Target, a polymerase nucleotidyl transferase domain-containing protein from the Parcubacteria group: MSEKEKTSQIIKETLIKNGADFVALFGSFARGNEKAGSDVDILVNFKKPISLFDHAGIEIDLENKTGRKVDLVTEKSLSKYMRPFIMNELVTLYEGR

Starting antibody Fv: VH: QVQLQESGPGLVKPSETLSLTCTVSGFSSFLHTWHWVRQAPGKGLEWLGVIDPYGDSYYNTPFTSRLTISVDTSKNQFSLKLSSVTAADTAVYYCARPEGGALEHWGQGTLVTVSS VL: EIVLTQSPDFQSVTPKEKVTITCRASQSVSQRLHWYQQKPDQSPKLLIKHANQLESGIPSRFSGSGSGTDFTLTINSLEAEDAATYYCQQSNTLPMTFGQGTKLEIK

Binder residues always carry VH or VL, and all other residues are the target's. Numbering runs sequentially along each chain.

The site combines helix residues, including E75, R83, M87 and N88, with strand residues such as F22, T92 and E95. At the start, CDR-H1 spans F22, M87 and E95, two CDR-H2 aspartates pair with R83, and CDR-H3 hydrogen-bonds to the backbone of N88, L90 and T92. VL meets target R31 and E89.

All structures and outcomes here are computed, and none is measured. Each candidate is compared with the baseline, the best design up to that point.

## Candidate 1

What does VH L31->T do in CDR-H1?

Prediction: Computed binding goes down sharply. The leucine lies against F22, E75 and M87, and threonine keeps only F22 while adding a hydrogen bond to target R97. Next door, VH H32 trades its bond to E95 for one to T92. The new polar contacts apparently cannot replace the longer side chain's packing, and the baseline stands.

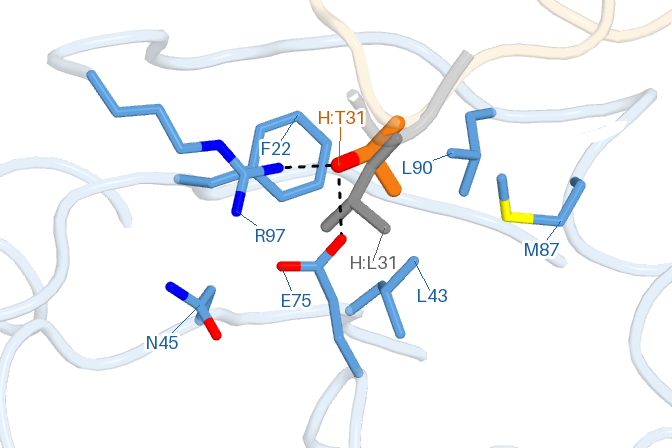
VH L31->T near F22, E75, M87 and target R97, with the old side chain gray, the new one orange and target residues blue. Throughout, dashed lines are the polar contacts of just the one model drawn; only those that persist from model to model count as bonds in the text.

## Candidate 2

How does VH Y54->L fare in CDR-H2?

Prediction: Predicted affinity is about the same. Leucine gives up the tyrosine's hydrogen bond to E75 but still rests against E75 and R83, suggesting that this bond adds little overall. The baseline keeps tyrosine.

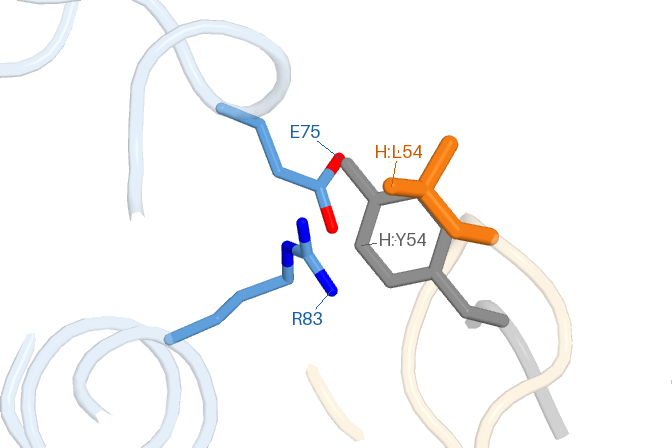
VH Y54->L beside target E75 and R83.

## Candidate 3

What comes of combining VH T33->V, VH G100->N and VL L94->I?

Prediction: This candidate is predicted to bind more tightly and becomes the baseline. In CDR-H1, valine loses threonine's hydrogen bond to N88 but stays against M87 and N88. In CDR-H3, asparagine preserves the backbone bond to L90 and supplies a side chain that meets V91. In CDR-L3, isoleucine settles against F85, where leucine only grazed N88. Broader packing may explain the result, though no single change can be credited.

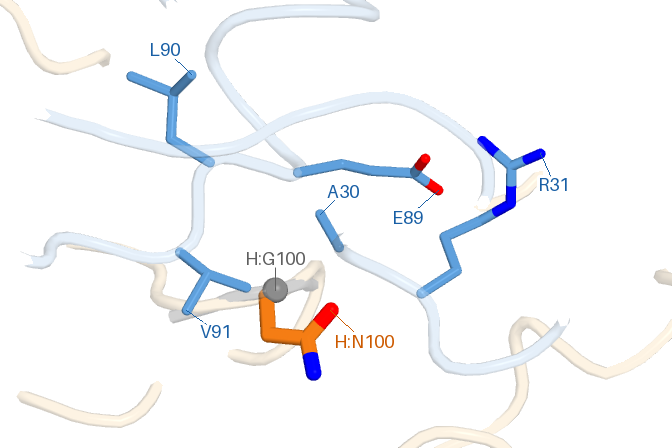
VH G100->N near target E89, L90 and V91.

## Candidate 4

What does VH L31->T do on this baseline?

Prediction: Predicted binding is weaker, so leucine stays. Here leucine touches F22 and N45, whereas threonine touches F22 and E75. Both the VH S29 backbone and VH H32 lose a hydrogen bond to E95. A short side chain that branches near the backbone may unsettle the surrounding loop.

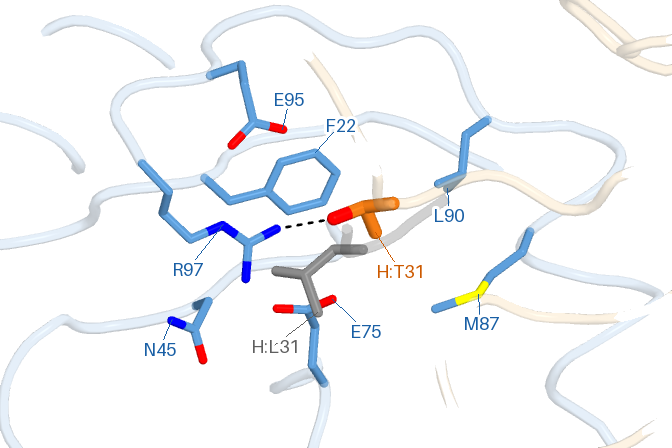
VH L31->T among target F22, N45, E75 and E95.

## Candidate 5

How do VH S28->T, VH D52->R and VH Y58->H act together?

Prediction: They bring a large predicted loss and are dropped. In the baseline, VH S28 skims E95, while in CDR-H2 VH D52 forms a salt bridge with R83 and VH Y58 leans on P84. The candidate cannot be placed reliably, so its contacts are unknown. An arginine facing R83 would plausibly be repelled, but that change is not tested alone.

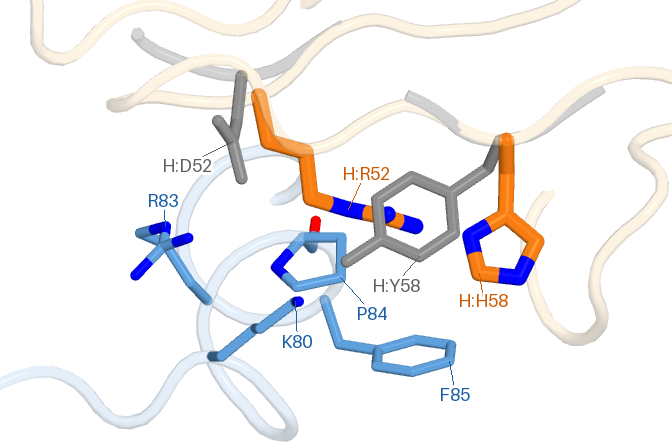
VH D52->R and VH Y58->H, overlaid on the baseline's pose near K80, R83 and P84.

## Candidate 6

What happens with VH Y58->F?

Prediction: Computed binding holds roughly level, and the baseline is retained. Either ring lies against P84, so the tyrosine hydroxyl seems dispensable in this setting.

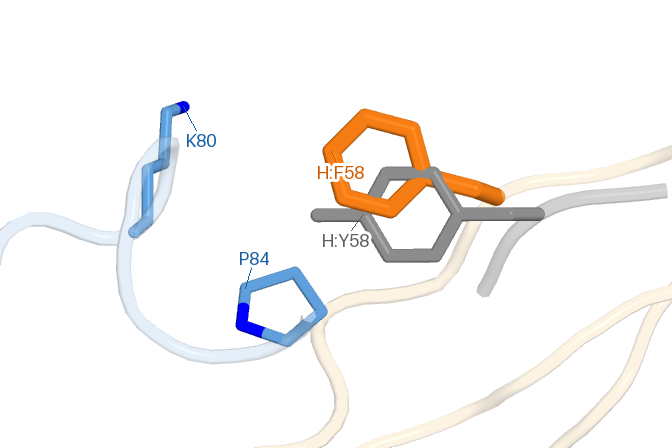
VH Y58->F beside target K80 and P84.

## Candidate 7

How does VH Y54->L fare on the present baseline?

Prediction: Predicted affinity is higher, and leucine is carried forward. The hydrogen bond to E75 disappears again, but leucine now touches K76 as well as E75 and R83. Charged side chains have hydrocarbon stems that can support such packing. The same change is neutral in candidate 2, so its value appears to depend on the rest of the interface.

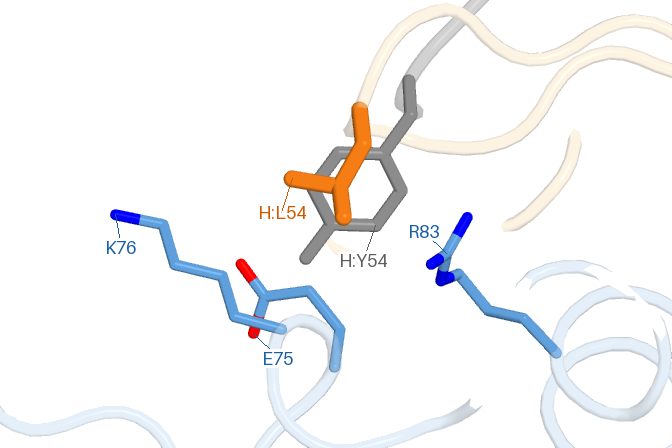
VH Y54->L with target E75, K76 and R83.

## Candidate 8

What follows from VH S28->Y, VH R97->Y and VL S91->Y?

Prediction: Predicted binding is much weaker, and none is kept. In CDR-H3, VH R97 forms a salt bridge with E95, whereas its replacement finds no lasting contact. VH Y28 only brushes E95, as serine did, and VL Y91 in CDR-L3 adds just glancing contacts with R31 and E89. VH E99 also loses a hydrogen bond to T92. The missing charge pair is a likely contributor, though the three effects cannot be separated.

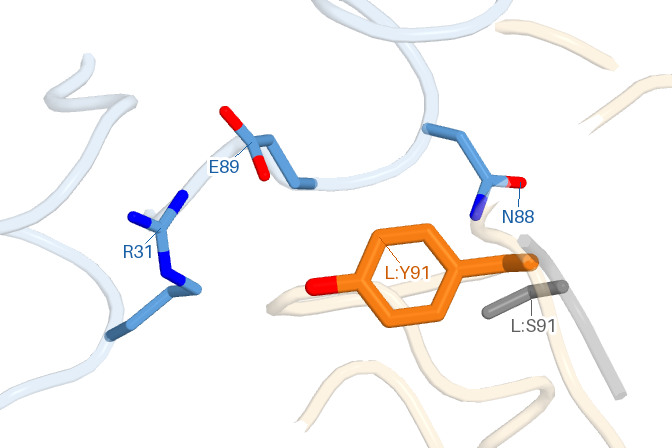
VL S91->Y near target R31, N88 and E89.

## Candidate 9

What is the effect of VH S29->V, VH L54->K and VH D56->E?

Prediction: Computed binding goes far down, leaving the baseline in place. No dependable arrangement of the complex emerges, so only the old contacts offer clues. Valine lacks the hydroxyl that VH S29 offers E95, lysine brings positive charge near K76 and R83, and glutamate lengthens a side chain already paired with R83. Any of these could contribute.

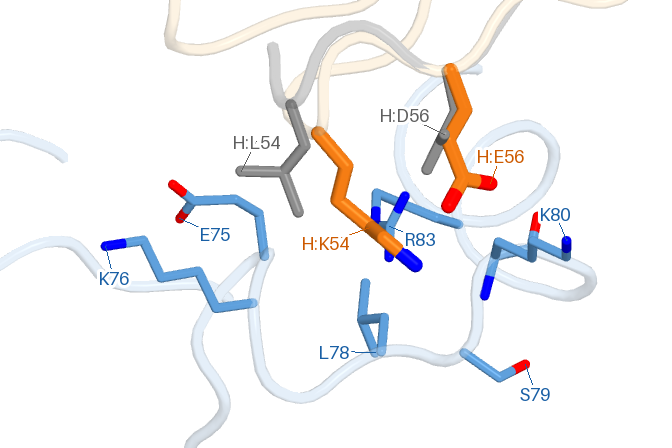
VH L54->K and VH D56->E, overlaid on the baseline's pose near E75, K76, K80 and R83.

## Candidate 10

Where do VH S28->I, VH H32->D and VH L54->E lead?

Prediction: Predicted affinity is far lower, and the set is discarded. In the baseline, VH S28 hardly reaches E95, VH H32 touches F22 and bonds to E95, and VH L54 covers E75, K76 and R83. The new acids might be repelled by E95 and E75, but how this candidate sits on the target is uncertain.

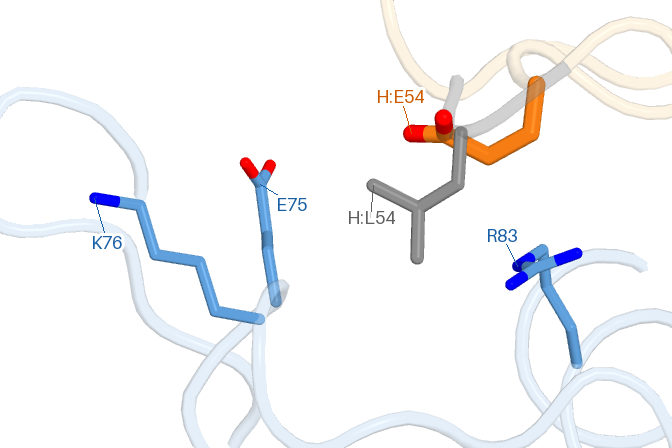
VH L54->E near target E75, K76 and R83.

## Candidate 11

What does VH S57->A do in CDR-H2?

Prediction: Predicted binding is essentially unchanged. Neither serine nor alanine makes a persistent contact with the target, which fits the outcome. Serine remains.

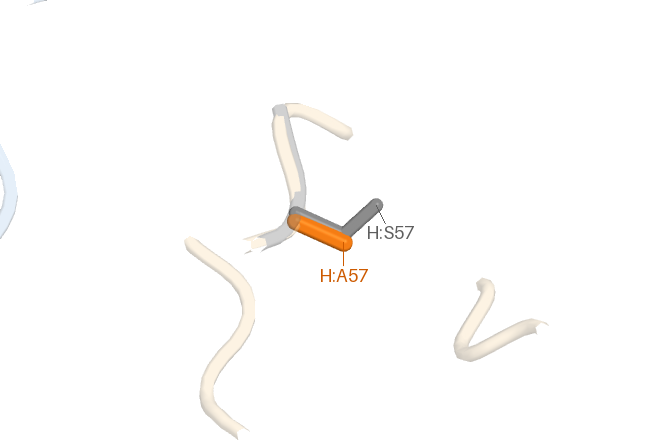
VH S57->A, with no target residue near enough to draw.

## Candidate 12

How does the trio VH L54->H, VH Y58->N and VH P98->H perform?

Prediction: It is predicted to bind much more weakly and is set aside. The baseline has VH L54 against E75, K76 and R83, VH Y58 against P84 and bonded to the K80 backbone, and VH P98 against N88. Replacing them may disturb packing and loosen CDR-H3, where proline restrains the backbone. Without a trustworthy model of the complex, the cause stays open.

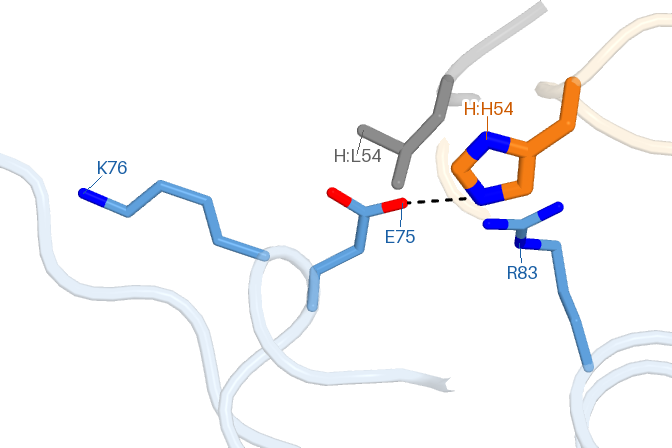
VH L54->H near target E75, K76 and R83.

## Candidate 13

What comes of VH L31->H?

Prediction: The result is a predicted gain, and histidine joins the baseline. It keeps leucine's contacts with F22 and N45, extends to E75, and hydrogen-bonds to both N45 and E75. A flat ring bearing two nitrogens seems well suited to this patch, where an aromatic residue adjoins polar ones.

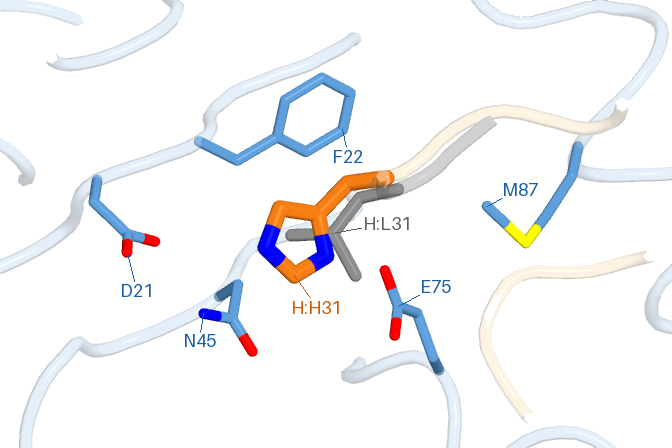
VH L31->H among target F22, N45 and E75.

## Candidate 14

How does VH N100->L fare in CDR-H3?

Prediction: Computed binding goes down, so asparagine stays. Leucine retains the backbone bond to L90 and the contact with V91, and also reaches A30 and R31. However, neighbouring VH G101 loses a backbone hydrogen bond to N88. The extra packing may come at the expense of the loop's fit.

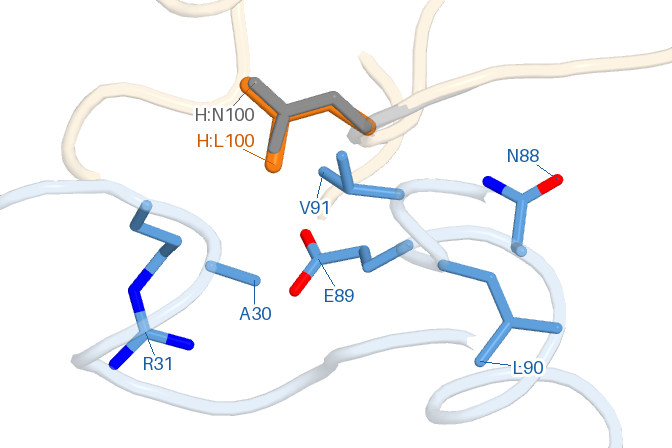
VH N100->L near target A30, R31, N88, L90 and V91.

## Candidate 15

What happens with VH F27->K in CDR-H1?

Prediction: There is no clear predicted gain or loss, and the change is not adopted. Phenylalanine only grazes target E95 and R97, and lysine only grazes E95, forming no salt bridge. An opposite charge nearby seems to offer little without close pairing.

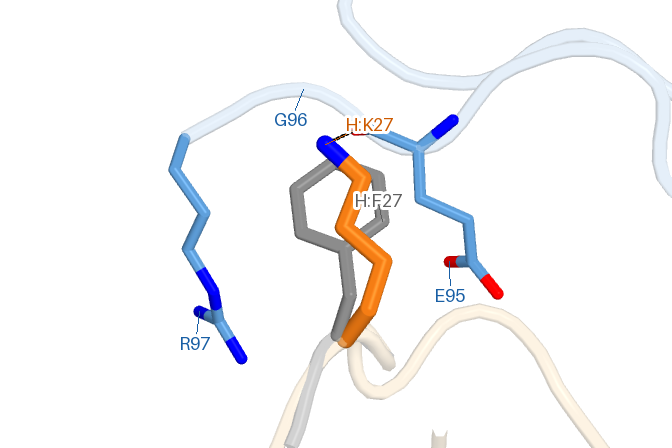
VH F27->K beside target E95, G96 and R97.

## Candidate 16

What do VH F27->L, VH L54->G and VH G101->S do together?

Prediction: Predicted affinity is lower, and the baseline holds. VH L27 gains contact with target R97, but glycine gives up nearly all of VH L54's packing against E75, K76 and R83. VH S101 preserves the backbone bonds to N88 and touches E89, while VL R32 loses its salt bridge to E89. Either loss could outweigh the additions.

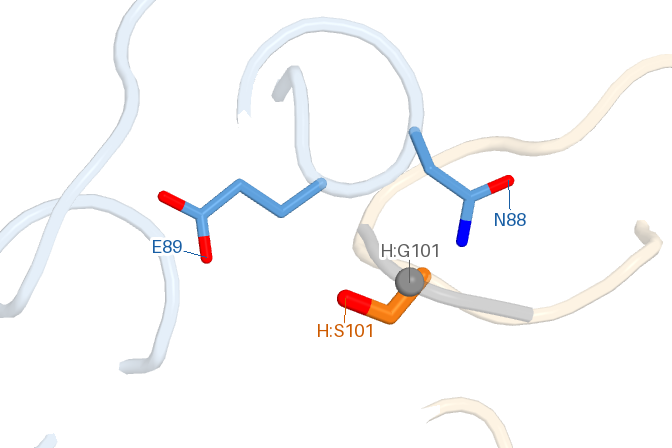
VH G101->S beside target N88 and E89.

## Candidate 17

What is the effect of VH H31->V?

Prediction: The candidate is predicted to bind more weakly, so histidine remains. Valine still touches F22 and N45, but it misses E75 and cannot make either of histidine's hydrogen bonds. VH S29 also loses a bond to E95. As with threonine, a short branched side chain seems a poor match here.

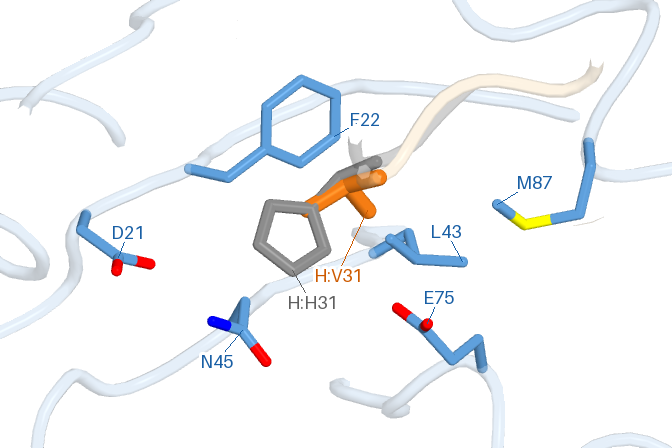
VH H31->V among target F22, N45 and E75.

## The resulting design

The best design overall is candidate 13: VH: QVQLQESGPGLVKPSETLSLTCTVSGFSSFHHVWHWVRQAPGKGLEWLGVIDPLGDSYYNTPFTSRLTISVDTSKNQFSLKLSSVTAADTAVYYCARPENGALEHWGQGTLVTVSS VL: EIVLTQSPDFQSVTPKEKVTITCRASQSVSQRLHWYQQKPDQSPKLLIKHANQLESGIPSRFSGSGSGTDFTLTINSLEAEDAATYYCQQSNTIPMTFGQGTKLEIK

It carries VH L31->H, VH T33->V, VH Y54->L, VH G100->N and VL L94->I. Its predicted binding is much stronger than the starting design's, and its interface is modelled with confidence.

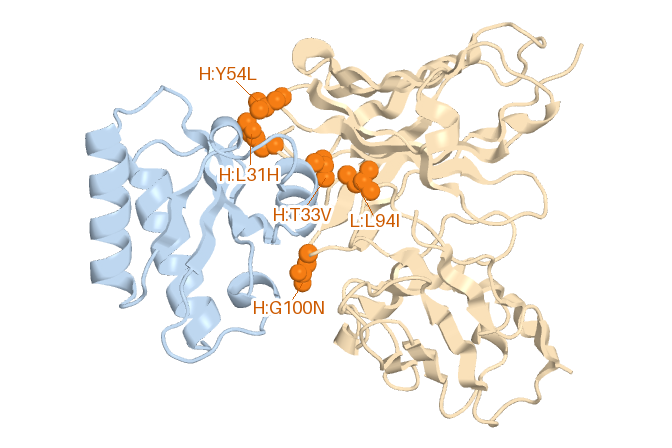
The final complex, with the target pale blue, the binder pale orange and side chains that differ from the start as orange spheres.

## What this target wants

The predictions favor histidine at VH 31, packing against F22 while bonding to N45 and E75, and leucine at VH 54, lying across E75, K76 and R83. As a group, they also favor VH V33 against M87 and N88, VH N100 against V91, and VL I94 against P84 and F85.

Around these, the favored design keeps a polar network. Acidic VH D52 and VH D56 pair with R83. VH S29, VH H32 and basic VH R97 converge on E95, and VL R32 pairs with E89. VH E99 through VH G101 bond to the target backbone at T92, L90 and N88.

The predictions disfavor threonine or valine at VH 31 and leucine at VH 100. With less certainty about the individual causes, they also disfavor combinations that remove salt bridges, bring like charges together or strip away CDR-H2 packing. VH 27, VH 57 and VH 58 tolerate the single changes tried. Added contact appears most useful for predicted binding when the bonds around E95, R83 and the N88 backbone survive.